The target is the bacterial carboxylesterase NlhH.

Target sequence: MSMRLRIVTCLALLAATSRGPGALAQEPSSKAGGEVVSLKDITYKKAGDAELKLDITAPKGGGPYPAVLVIHGGGWRAGNKKDCQIMMPDLARRGYVAVSPQYRFCPKETFPAQLDDVKEAVRWVKAHAKEYRVDPDRVGAMGFSAGGHLSLMLGLTGPSDGLEGPGAEGGADTKVVAVVNFFGPTDLAADDIPQGVRPMVKDLLGATPREKPELAARASPLTYVSKGDAAILTFQGTKDPLVPHTQATKLADAMTAAGVPGRVELLLGASHGWGEPDLTRTKEDTIAFFDRYLKGAGK

Starting binder: MKIKEDKLEFEVEGKTKKYKMVIDKEKRRVKLRQKGSEVPLVISWKDKKPSEEVFEEIKEIFKDFLKENKKILAALKRR

Backbone model:
Amino acid sequence: MSMRLRIVTCLALLAATSRGPGALAQEPSSKAGGEVVSLKDITYKKAGDAELKLDITAPKGGGPYPAVLVIHGGGWRAGNKKDCQIMMPDLARRGYVAVSPQYRFCPKETFPAQLDDVKEAVRWVKAHAKEYRVDPDRVGAMGFSAGGHLSLMLGLTGPSDGLEGPGAEGGADTKVVAVVNFFGPTDLAADDIPQGVRPMVKDLLGATPREKPELAARASPLTYVSKGDAAILTFQGTKDPLVPHTQATKLADAMTAAGVPGRVELLLGASHGWGEPDLTRTKEDTIAFFDRYLKGAGK
Amino acid sequence: MKIKEDKLEFEVEGKTKKYKMVIDKEKRRVKLRQKGSEVPLVISWKDKKPSEEVFEEIKEIFKDFLKENKKILAALKRR
């Protein structure tokens, strides 16, 4: 069973018992080492009829801390910010302000709506940095599946790419310093996209890549790999039935050519997610990567 | 030192550049690093002795980076 599927299943059961932010944050945080707090359902954007919300899990005191956006998967058409609970407390216990945003779903809202929303979440975090004890110069992103794709887009695109969204004219910048991608696609126009996944890409783009190849390229992280981009860590299973591992090896090639720091790790035999021991190890490697690039820790 | 016995380091010829390759059998990883940069590609596996299918998968992954991989595959199989 993939990490994405297990996460969604577990969080759906937890969501059925709905509680206020204080109840969940108090018990888990007080037992897990450093005290953490959780704040839930903070509105960060109003988009037409929709309010988009985020959750924060953070150290109770001290700071300022680096922040990490944790972006859920679900094929850009489903999922929930609660899916990010697999990672949010671990980041907070290690001295990060972890932030999980909602974003608008396709096909009702096509690309770049999803990217516009997560970029607005970055602006929101920076604009409220004093309130939440964030260092706005030390922001990273991570995500799973479609959220991995969006995290890469955050790290690889900047003002010259024309993808800053409507909030660019009056807001904080959207720069992130480091990205950890768990099995997110990098090239939405690739010939080896599985047939069962092509409808998700069509829903995201509002067309097939053949119908709109320039739009598919604009939505592909691989288009934007250039010197000075965020440091990138990618984890990818070699038996992933949704995202071919060539998506990750193309990224490794592009990073090498452009001099983008970081690495791509292929987990032989892993699928669209993994259990132990690789789950704990890749989470620890994720935190070590953020420690290096957001806190200046040595290698 | 036991950790050093489980690591093999050698220079390999890539298609456009040379790489330093580190095979760490204890950690079950192969790392490719271009001179002067970060490690761009890591391949990890679960079993200390990968099956023949896993060796073939490693071979296929490396063909995009390296001109040849016979010595690499032999080193992986030897231990």

All structures and binding changes here are computed predictions, not measurements.

With Ile43Met/Phe65Glu, is binding to the target tightened or loosened?

Prediction: Loosened, by the look of it. On the binder's fourth strand, Met43 keeps isoleucine's contact with target Leu268 and adds Leu266. On its first helix, Phe65 lay against target Asp253, whereas Glu65 finds no lasting partner. Two negative charges may be a poor match, though neither swap is tested alone.

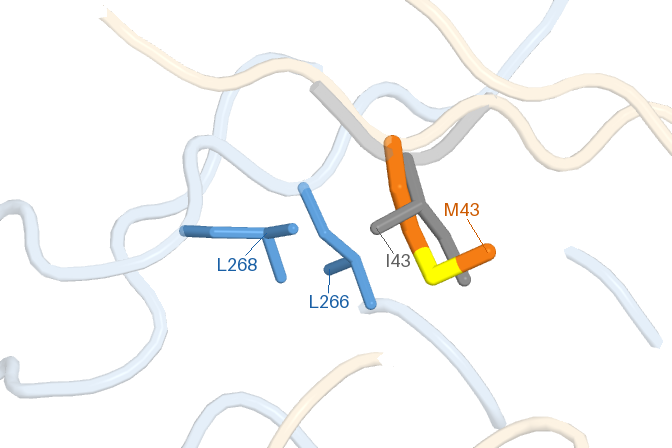
Ile43Met beside target Leu266 and Leu268, with the old side chain gray, the new one orange and target residues blue. The close-ups each come from a single predicted structure, whose polar contacts are dashed; the text follows the consensus of the predictions, so the two can differ.

Does the Glu38Ser variant gain or lose affinity?

Prediction: Neither; affinity is about unchanged. Glu38, in a binder loop, only grazes target Gly262, and serine brushes Pro261 and Gly262. Neither offers much grip, and the starting design stays the running best.

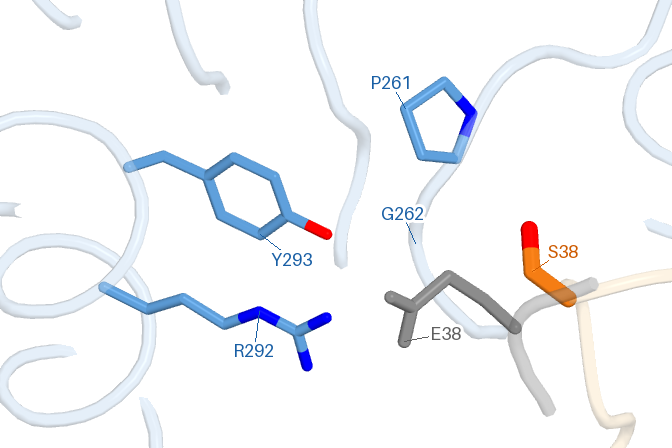
Glu38Ser with target Pro261, Gly262, Arg292 and Tyr293.

Should I prioritize Val54Glu/Phe65Tyr when choosing which binders to make?

Prediction: Yes; modelled binding rises, and this becomes the running best. Both swaps sit on the first helix. Glu54 rests against target Leu268, which the shorter valine scarcely reached, while the ring at 65 moves from target Asp253 to Thr249 and Ala252. The binder resettles, bringing its Leu41, Ile61 and Ile72 against target Thr249, Thr238 and Lys250, respectively. The swaps' separate contributions are unknown.

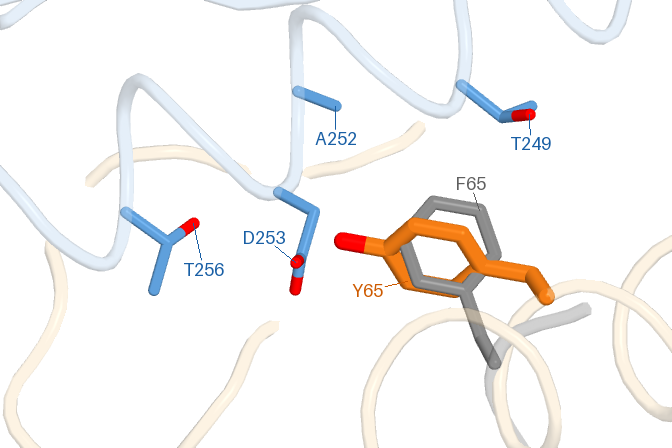
Phe65Tyr, with the old binder overlaid on the new pose, near target Thr249, Ala252, Asp253 and Thr256.

Does Leu41Met sacrifice binding strength?

Prediction: Yes, the computed strength drops. Leu41, on the fourth strand, nestles against target Thr249, Val264 and Leu266; methionine loses Val264. The binder shifts, its Gln34 leaving target Thr256 and its Val39 leaving Met255 and Thr256. Branched leucine probably fills this largely nonpolar patch better than a flexible, unbranched chain.

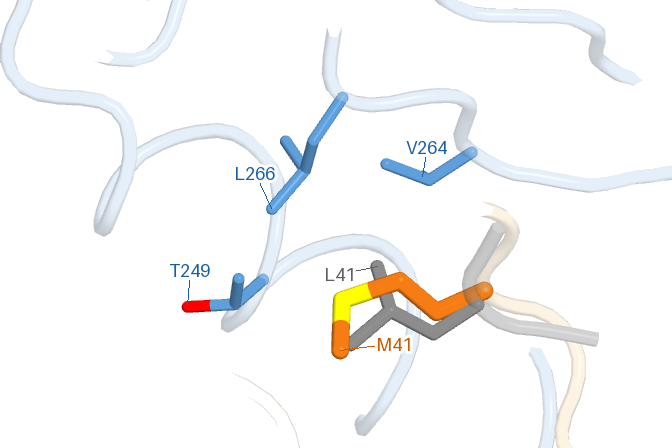
Leu41Met among target Thr249, Val264 and Leu266.

Would Glu54Asp/Ile61Met tighten or loosen binding?

Prediction: Loosen it, apparently. Asp54 still meets target Leu268, and Met61, on the same helix, adds His245 to isoleucine's partners, Thr238 and Leu266. But the binder moves, pulling its Val39 off target Met255 and Thr256 and its Pro40 off Arg263. Those losses may outweigh the local gain.

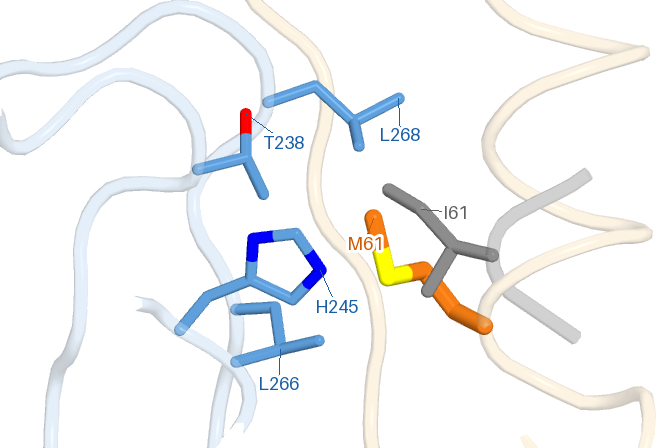
Ile61Met with target Thr238, His245, Leu266 and Leu268.

Is affinity gained or lost with Glu54Met/Ile61Pro?

Prediction: It is lost. Met54 maintains the contact with target Leu268, while Pro61 keeps Leu266 but gives up Thr238. The binder shifts, shedding the same Val39 and Pro40 contacts. Proline lacks the backbone NH that helical hydrogen bonding needs, making it a plausible, though unproven, culprit.

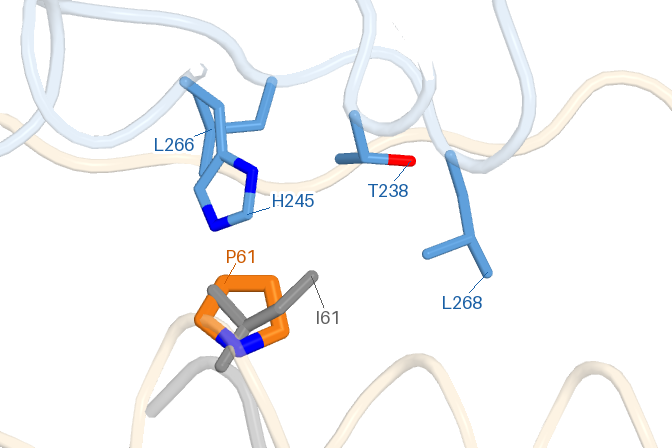
Ile61Pro with target Thr238, His245, Leu266 and Leu268.

Should Val42Arg be a priority to make?

Prediction: No; expected binding falls. Val42, on the fourth strand, forms backbone hydrogen bonds with target Val264 and Leu266 and leans on Glu265. Arginine keeps all this but puts its positive charge beside target Arg263. Repulsion could explain why the binder shifts and its Gln34 and Val39 lose their hold around target Thr256.

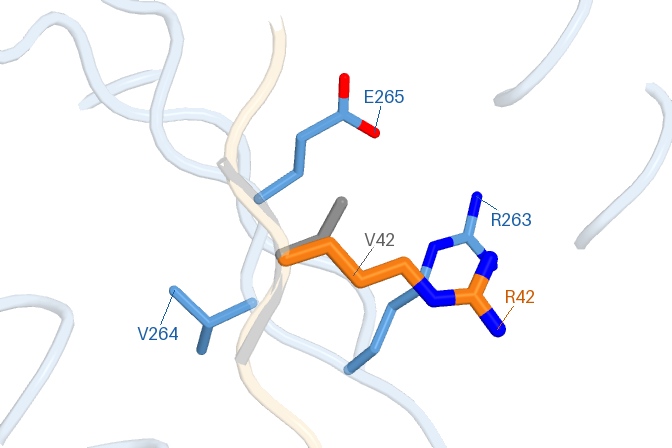
Val42Arg opposite target Arg263, Val264 and Glu265.

Does Ser44Gln cost any binding strength?

Prediction: No, strength is roughly preserved. Ser44, further along that strand, hydrogen-bonds to target Glu265 and Arg281, whereas glutamine simply lies against them. Both keep the backbone hydrogen bonds to target Leu266 and Leu268, which may matter more than the side chain. Serine stays in the running best.

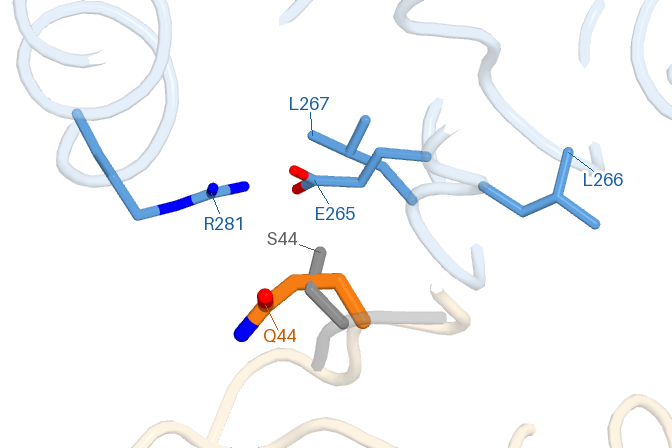
Ser44Gln with target Glu265, Leu266, Leu267 and Arg281.

With Asn69Phe, does binding get tighter or looser?

Prediction: Tighter, it seems, and the swap joins the running best. Asn69, in a binder loop, touched target Asp253, but phenylalanine has no consistent partner on the target. The binder repositions, and its Trp45, Ile61 and Tyr65 lose contact with target Leu268, Thr238 and Thr249, respectively. These changes do not explain the gain.

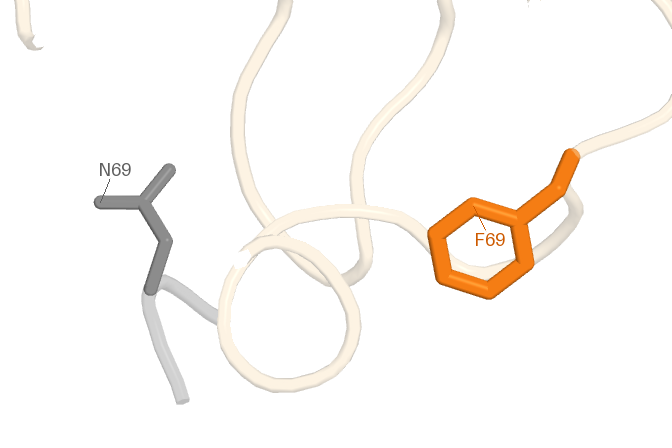
Asn69Phe, with the old binder overlaid on the new pose and no target residue near enough to draw.

Does the Val39Phe variant gain affinity or lose it?

Prediction: It loses a great deal. In its binder loop, Val39 tucks against target Met255 and Thr256. Phenylalanine retains only Thr256, and binder Gln34 loses its own contact with that residue. The ring is probably too bulky for a spot that accommodates a small, branched side chain.

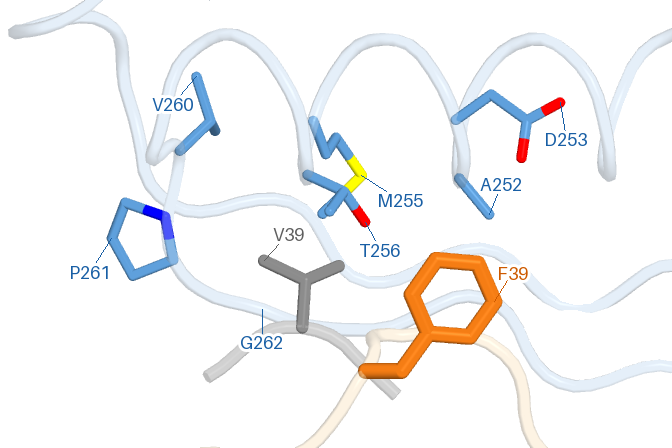
Val39Phe with target Ala252, Asp253, Met255, Thr256, Val260, Pro261 and Gly262.

Should I prioritize Glu38Ser on the current running best?

Prediction: No particular reason; modelled binding hardly moves. As before, glutamate skims target Gly262, and serine skims Pro261 and Gly262. This loop position appears too peripheral for the lost charge to matter.

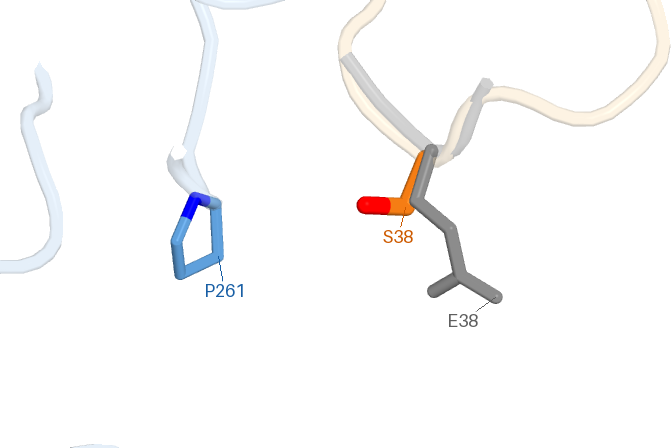
Glu38Ser near target Pro261.

Is binding strength sacrificed by Lys20Leu/Glu38Ser?

Prediction: No, it holds about level. Position 20, on the binder's second strand, has no persistent contact with the target as lysine or leucine, and Ser38 just brushes target Gly262, as glutamate did. Neither swap is carried forward.

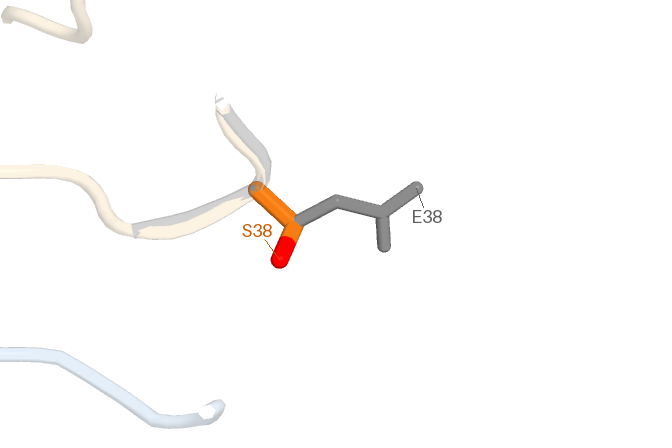
Glu38Ser, with no target residue close enough to show.

Does Gln34Trp/Glu54Ala tighten or loosen binding?

Prediction: It looks far looser. Gln34, on the binder's third strand, rested on target Thr256, which tryptophan fails to hold. Short Ala54 hardly reaches target Leu268. Binder Val39 and Pro40 also slip off target Met255, Thr256 and Arg263, and new contacts elsewhere evidently do not compensate. Either swap, or both, could be responsible.

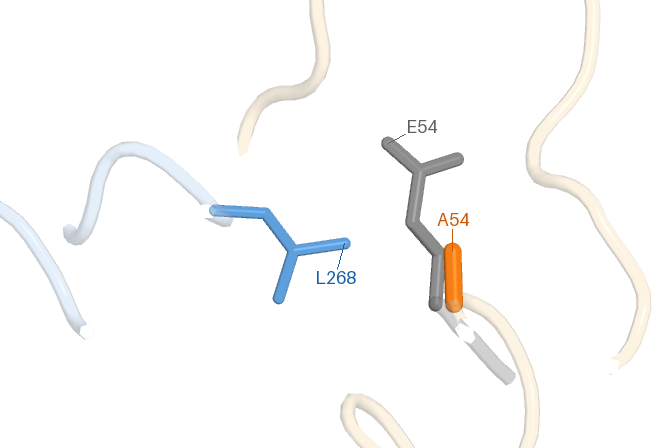
Glu54Ala beside target Leu268.

Does Tyr65Phe raise or lower affinity?

Prediction: It lowers affinity sharply. In the running best, Tyr65 lies against target Asp253 and hydrogen-bonds to it. Phenylalanine, lacking the hydroxyl, makes only glancing contact. This single swap suggests that the hydroxyl is an important anchor in this pose.

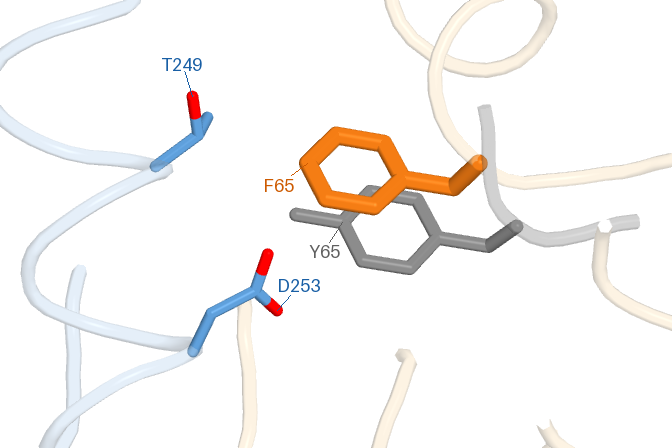
Tyr65Phe near target Thr249 and Asp253.

The best design overall carries Val54Glu/Phe65Tyr/Asn69Phe. It is predicted to bind far better than the start, with a confidently modelled interface.

Final binder: MKIKEDKLEFEVEGKTKKYKMVIDKEKRRVKLRQKGSEVPLVISWKDKKPSEEEFEEIKEIFKDYLKEFKKILAALKRR

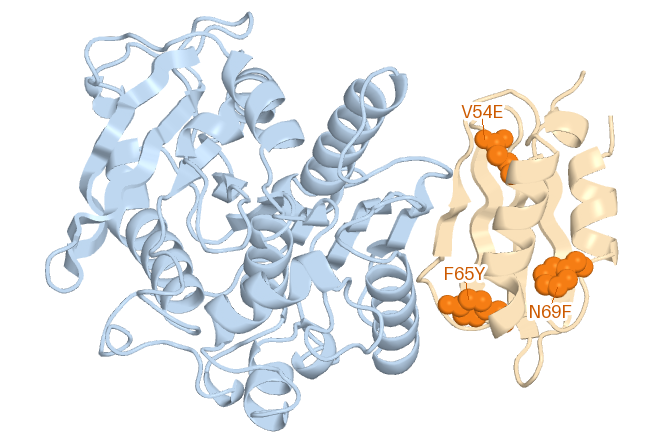
The final complex, with the target pale blue, the binder pale orange and side chains that differ from the start as orange spheres.

The predictions favor a binder whose residues 40, 42 and 44 pair their backbone with target Val264, Leu266 and Leu268. Nonpolar side chains cover that stretch: binder Leu41 meets Val264 and Leu266, Ile61 meets Leu266, and Ile43 and Ile58 meet Leu268. Glu54 also reaches target Leu268, and binder Glu57 forms a salt bridge with target Lys239.

Along the target's neighboring helix, they favor a compact valine at binder position 39 against Met255 and Thr256, and a tyrosine at 65 to hydrogen-bond with Asp253. Phenylalanine at 69 helps for reasons the contacts leave open, while binder positions 20, 38 and 44 tolerate the swaps tried.

They argue against a bulky ring at binder position 39, methionine at 41, a positive charge at 42 beside target Arg263, and removing the hydroxyl at 65. Changes at 34, 54 and 61 call for caution, though each was tested only in a pair. Most designs with weaker predicted binding loosen Val39's hold on the target, so that contact looks worth protecting.